# Reading a nanobody interface on a YopX domain protein

The binder covers a surface built mostly from β-strands and bordered by loops and a C-terminal tail, where hydrophobic patches alternate with charged side chains. The target is a YopX domain-containing protein from Bacillaceae, and the binder is a nanobody.

Target: MIRKGTYAKYNGKEYRFVDLDDGTVNLVSHNSEENGFIHYDNDIYIKHVNVDTLEETYIINPYAKYKGEIFGVSNAEDGKVLLATSDAELGESFQFNLVDKYFYSKKVDLIEVEIIEDILPYSID

Starting nanobody: QVQLVESGGGLVQAGGSLRLSCAASGRTFRLYDFGWFRQAPGKERDIVAAITDNGFIIYYADSVKGRFTISRDNAKNTVYLQMNSLKPEDTAVYYCNASRPVFDELIVITSWGQGTQVTVSS

Computed backbone of the complex, before any changes:
Amino acid sequence: MIRKGTYAKYNGKEYRFVDLDDGTVNLVSHNSEENGFIHYDNDIYIKHVNVDTLEETYIINPYAKYKGEIFGVSNAEDGKVLLATSDAELGESFQFNLVDKYFYSKKVDLIEVEIIEDILPYSID
Amino acid sequence: QVQLVESGGGLVQAGGSLRLSCAASGRTFRLYDFGWFRQAPGKERDIVAAITDNGFIIYYADSVKGRFTISRDNAKNTVYLQMNSLKPEDTAVYYCNASRPVFDELIVITSWGQGTQVTVSS
């Protein structure tokens, strides 16, 4: 749903990956029937590949525009996303819940926000 | 695993300023959240400030809010803690922490630096 972290093109398809910093990566999938992926834990499947097999690599930094303001965004349950800010005035004015005294968050439906992705090149040797 | 080296500590008079640096190794710096923690003798290690991987969310402990500023420079693989209006109560060993969820947050990798001493004299 929300895309965040390192992504690559592999055999014509985009995957999130974990850079192991040793010339290899673990491609990540949630599809149990994808060829060459093995079960890792819970609903996560991985494929260990050399960096040389990756065509494109990039970082995705997601943000949400909600009612005219920009927030941090992450996945939540049931088609929702979690908005976040450390700005107390902004959090209070948008009726966010205070978490751990310093952190404001709010679950909203994905349809209530505009997802903005800042896509940056990621160099992998 | 990212490796962290703190620097910039020292002895300073109350009311003075210091800037701590946390230099990180490897190409994965941009993927980590960073925090500064401190530990005074006989006390537990407490969070001071934190900054997310994209720099959008920043946290400060109440005791340092308005006096300390955390920042990150992705081009230099470095996290900073600018400490102004220092008080004797800020005396501690300061540690840099890097943390990163992997495999859709099932695993959180953490790394700590060796620490840098900050001493604030009256």

Every structure and ranking here comes from prediction, and no affinity has been measured. Numbering is sequential along each chain, not an antibody scheme. Each round makes swaps in the template, the best design so far, and is compared with it.

## Round 1: P to Y at position 101, L to S at position 106

Q: How do these CDR3 swaps fare?

A: The design ranks lower. Binder L106 loses its hold on target D41, N42 and I44, and Y101 finds no steady partner. Binder D104's salt bridge to target R16 also goes. Serine may be too small to cover that patch, though either swap could be responsible.

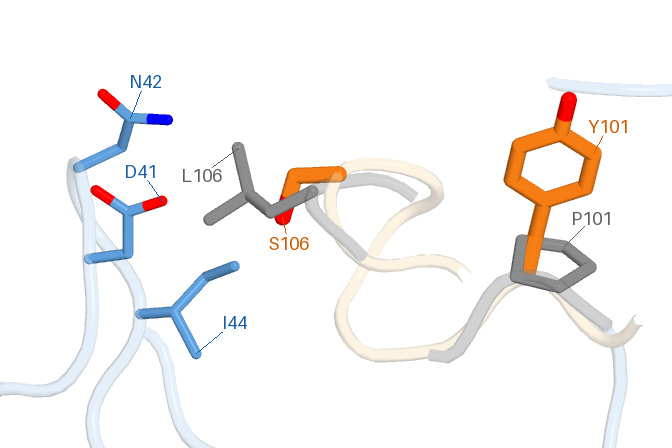
The swaps at 101 and 106 with target D41, N42 and I44, showing old side chains in gray, new ones in orange and target residues in blue. Throughout, dashed lines are the polar contacts of just the one model drawn; the description keeps to bonds found in a majority of the models.

## Round 2: F to Y at position 103, I to L at position 109

Q: What comes of two conservative CDR3 changes?

A: They rank higher, and both enter the template. Like phenylalanine, binder Y103 rests against target V18, N26, Y40 and I46, but it trades I44 for V28 and hydrogen-bonds to N26. Binder N54 gains a hydrogen bond to target Y63. Position 109 has no steady contact either way, so the hydroxyl is the likelier, though unproven, cause.

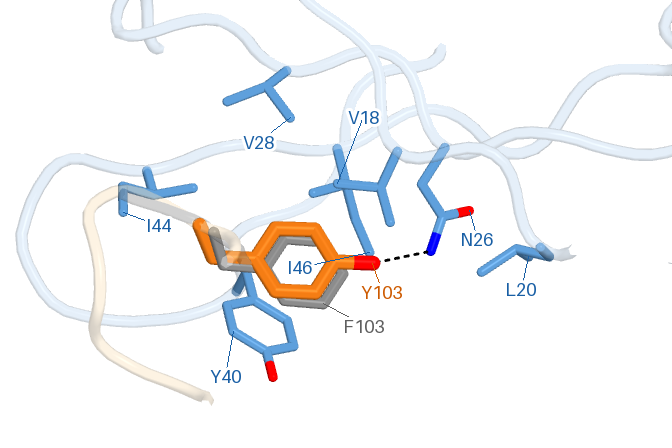
F to Y at position 103, among target V18, N26, V28, Y40 and I46.

## Round 3: N to I at position 54, Y to K at position 103

Q: What if CDR2 gains a hydrophobe and CDR3 a charge?

A: The pair ranks far lower, with no reliable placement. Isoleucine cannot make binder N54's hydrogen bond to target Y63, and lysine probably suits the largely hydrophobic site around binder Y103 poorly.

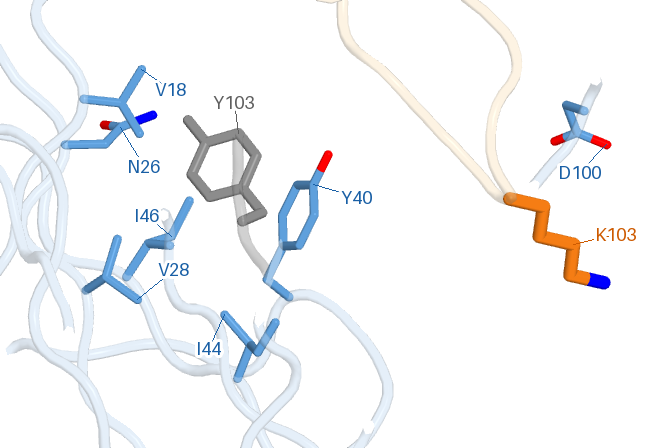
Y to K at position 103, overlaid on the earlier pose near target V18, Y40 and I46.

## Round 4: I to E at position 57, D to S at position 104

Q: And adding an acid to CDR2 while removing one from CDR3?

A: The ranking is far lower, and the docking uncertain. In the template, binder I57 lies against target A84, T85 and F103, plausibly an awkward place for a charge. Binder D104 forms a salt bridge with target R16, which serine cannot, and hydrogen-bonds to H30.

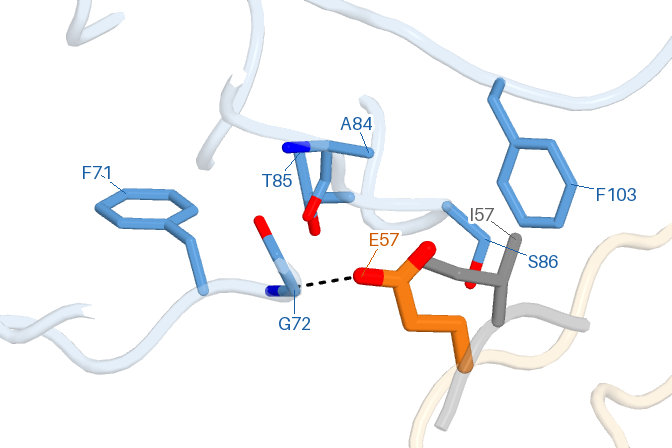
I to E at position 57, near target A84, T85 and F103.

## Round 5: R to E at position 27

Q: What does reversing a CDR1 charge do?

A: This variant ranks far lower and has no dependable pose. Binder R27 forms salt bridges with target D19 and D21, so glutamate presumably turns attraction into repulsion.

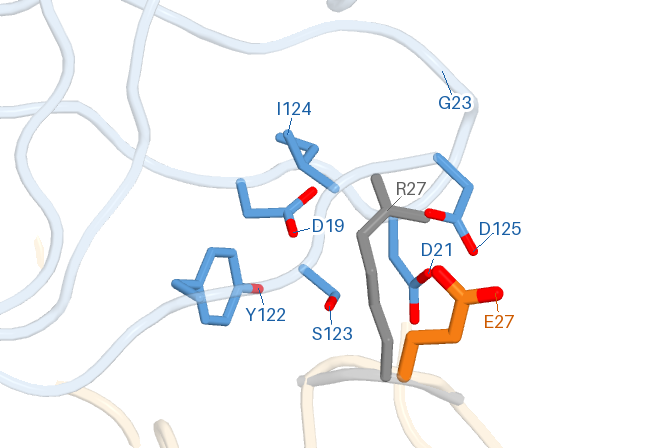
R to E at position 27, overlaid on the earlier pose beside target D19 and D21.

## Round 6: Y to F at position 103, I to V at position 107

Q: What happens when two CDR3 side chains are trimmed?

A: The result ranks lower. Binder F103 keeps the ring's neighbours but loses the hydrogen bond to target N26, while V107 still touches target Y40. That fits a useful hydroxyl, although valine may contribute to the drop.

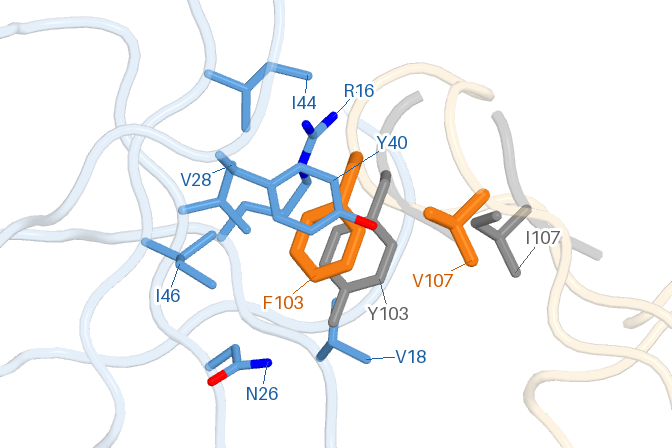
The swaps at 103 and 107, with target V18, N26, Y40 and I46.

## Round 7: N to L at position 54, Y to M at position 103

Q: How do flexible hydrophobes do here?

A: They rank far lower, leaving the binding mode unresolved. The swaps remove the groups that hydrogen-bond to target Y63 and N26, along with the flat ring. As in round 3, the two positions cannot be judged separately.

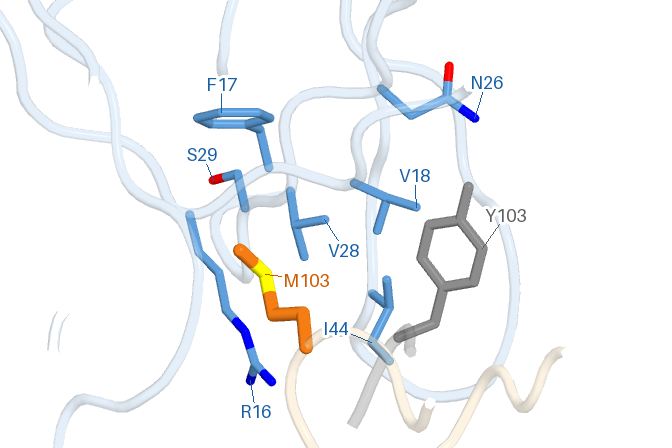
Y to M at position 103, overlaid on the earlier pose near target V18, N26 and V28.

## Round 8: F to N at position 56, Y to F at position 59

Q: What follows from altering two CDR2 aromatics?

A: A lower ranking. Binder F56 spans target Y63, I70, F71 and G72, whereas asparagine only grazes Y63 and S86, suggesting that this patch favors a ring. Binder F59 keeps target Y102 but loses K101, and binder D53's salt bridge to target K4 disappears.

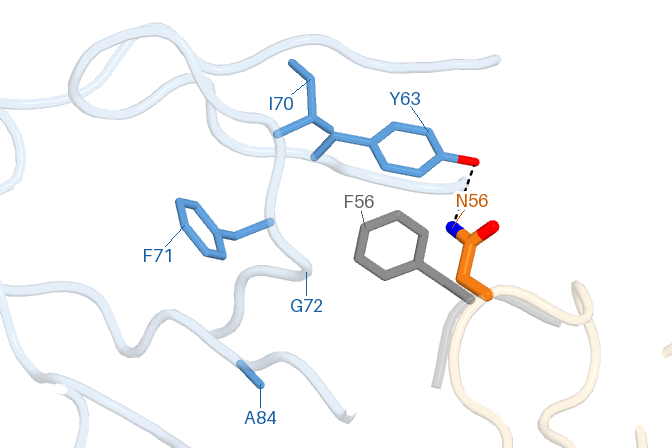
F to N at position 56, beside target Y63, I70, F71 and G72.

## Round 9: I to V at position 57, R to K at position 100

Q: How do these like-for-like replacements compare?

A: Together they rank lower. Binder V57 no longer reaches target A84, T85 and F103, and K100 lacks arginine's hydrogen bond to the target D19 backbone. Binder F56 also loses target I70 and F71. Despite new contacts elsewhere, side-chain reach may matter here.

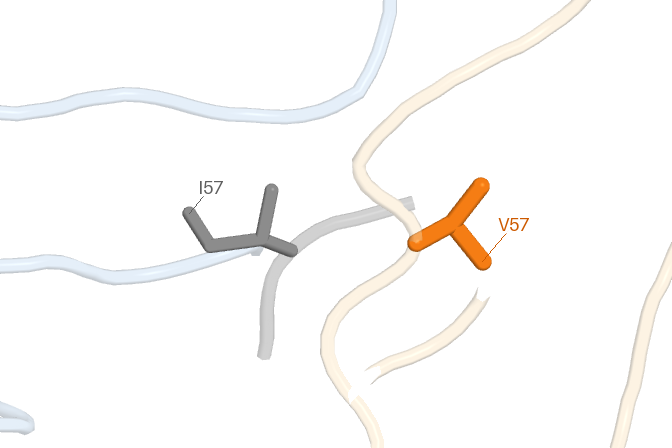
I to V at position 57, with the old binder overlaid on the new pose and no target residue near enough to draw.

## Round 10: R to N at position 27, I to L at position 58

Q: What about a neutral amide in CDR1 and an isomer in CDR2?

A: The design ranks far lower, and its position becomes uncertain. Asparagine cannot form salt bridges with target D19 and D21, a likely cost. Binder I58 bonds to target S86 through its backbone, so leucine's effect is harder to infer.

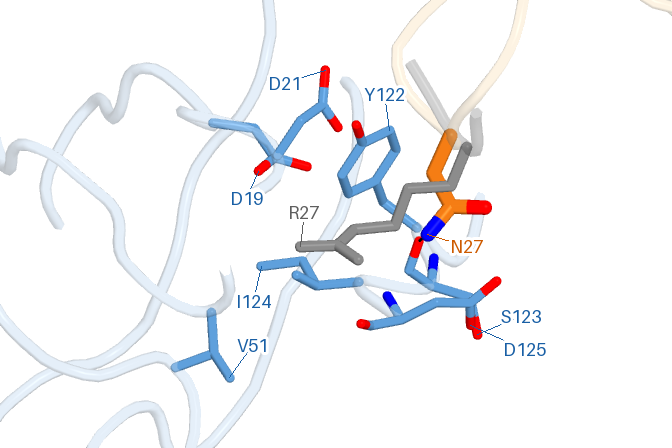
R to N at position 27, near target D19, D21 and I124.

## Round 11: I to L at position 58, L to F at position 106

Q: How does that leucine fare alongside a new CDR3 ring?

A: Far lower in rank, without a trustworthy pose. Phenylalanine might crowd target D41 and I44, which binder L106 touches. Alternatively, leucine might disturb the backbone bond to target S86, but it is never tested alone.

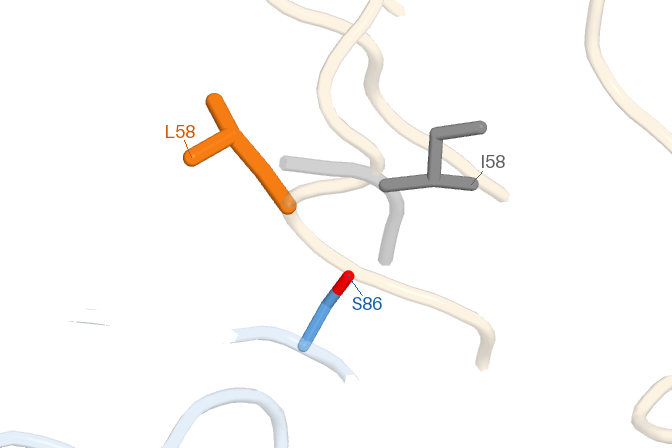
I to L at position 58, overlaid on the earlier pose beside target S86.

## Round 12: T to L at position 28

Q: What does a larger CDR1 side chain do?

A: It ranks far lower, and no clear complex emerges. Binder T28 sits against target D19 and D21, where a bulky hydrophobe is probably hard to accommodate.

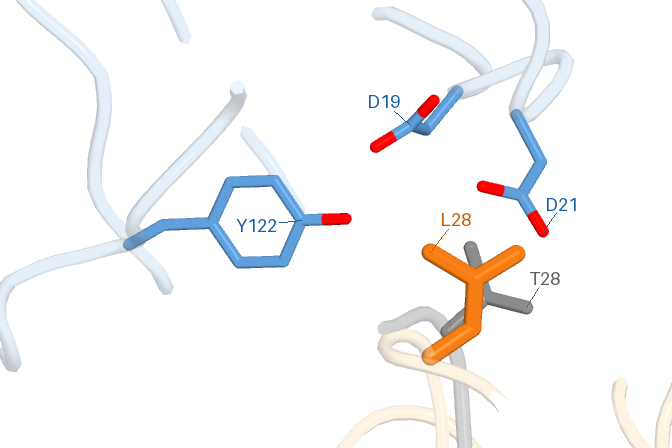
T to L at position 28, near target D19, D21 and Y122.

## Round 13: V to Y at position 102

Q: What about a ring at this CDR3 position?

A: The variant ranks far lower. Binder Y102 retains valine's contact with target V18, and the backbones of binder Y102 and Y103 gain hydrogen bonds to target R16. However, binder Y103 loses target V28, and binder D104 loses its bonds to R16 and H30. The extra bulk seems to displace the loop.

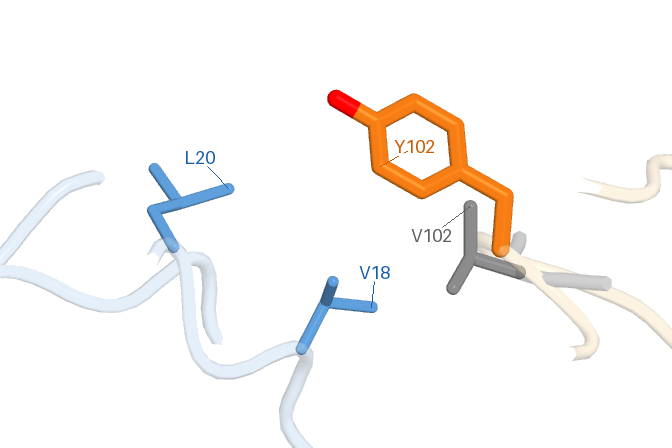
V to Y at position 102, beside target V18 and L20.

## Round 14: T to S at position 28, D to N at position 104

Q: Where do two small polar changes lead?

A: To a far lower ranking and an unsettled pose. Serine removes a methyl group near target D19 and D21. Asparagine removes the charge that pairs with target R16, a plausible cause, though not an isolated one.

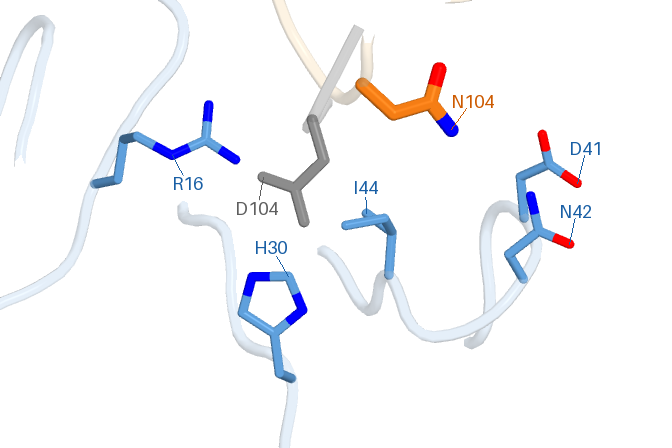
D to N at position 104, near target R16, H30 and I44.

## Round 15: T to G at position 28

Q: What if this side chain goes altogether?

A: The design ranks higher and becomes the template. Glycine gives up target D19 and D21 and only brushes Y122. Binder Q1's backbone now bonds to target D21, R27 reaches Y122, and R30 moves from I59 to L120. Binder L31 loses target Y122, and N54 its bond to Y63. Glycine's flexibility may let CDR1 settle in a way that leucine and serine do not.

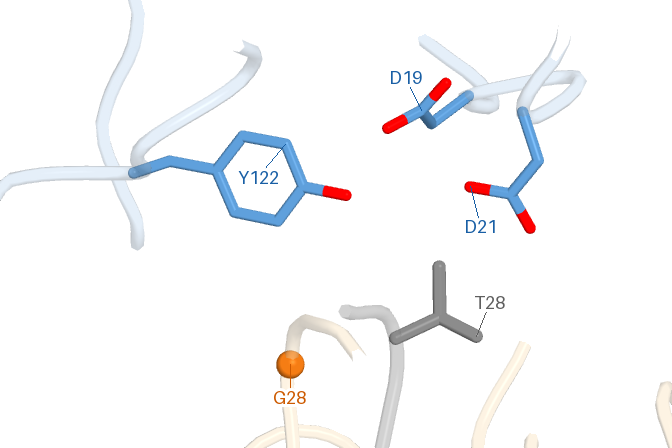
T to G at position 28, with target D19, D21 and Y122.

## Round 16: R to E at position 27

Q: How does charge reversal fare next to glycine?

A: Again it ranks far lower, with no convincing placement. Here binder R27 pairs with target D19 and D21, touches Y122 and bonds to the I124 backbone. The acidic patch apparently still calls for a positive partner.

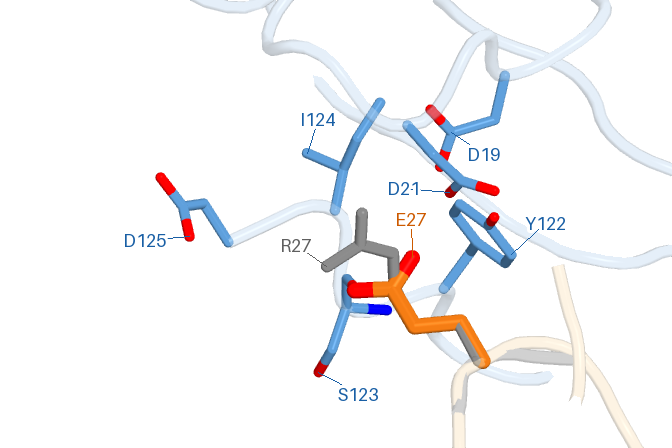
R to E at position 27, overlaid on the earlier pose near target D19, D21, Y122 and I124.

## Round 17: T to D at position 52, P to K at position 101

Q: What do new charges in CDR2 and CDR3 bring?

A: A higher ranking, and both are kept. Neither position steadily touches the target before or after, so direct contacts do not explain it. Binder D53 and N54 gain hydrogen bonds to target N61, and N54 another to the P62 backbone, while binder R27 loses its bond to the I124 backbone. An indirect effect on loop shape is possible.

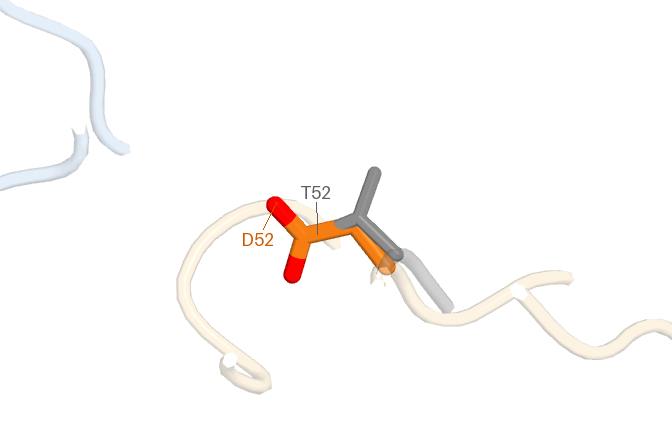
T to D at position 52, with no target residue close enough to draw.

## What this target wants

The round 17 design is the best overall and ranks far higher than the start, with a confidently predicted interface. It carries G28, D52, K101, Y103 and L109.

Final nanobody: QVQLVESGGGLVQAGGSLRLSCAASGRGFRLYDFGWFRQAPGKERDIVAAIDDNGFIIYYADSVKGRFTISRDNAKNTVYLQMNSLKPEDTAVYYCNASRKVYDELIVLTSWGQGTQVTVSS

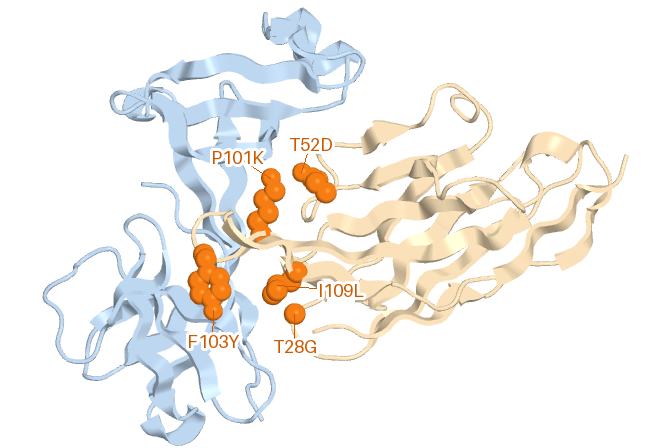
The final complex, with the target pale blue, the binder pale orange and changed side chains as orange spheres.

The predictions favor complementary charges: binder R27 against target D19 and D21, D104 against R16, and D53 against K4. They also favor rings on two hydrophobic patches, with binder F56 over target Y63, I70 and F71, and binder Y103 over V18, Y40 and I46, its hydroxyl reaching N26. Medium-sized hydrophobes at binder 57 and 106, isoleucine at 58 and polar N54 appear useful, though this evidence comes from paired swaps. Glycine is preferred at 28.

The clearest things to avoid are an acid at binder 27, leucine at 28 and tyrosine at 102. Every design lacking the charge at 104 or a ring at 103 also ranks far lower, though each carries a second swap.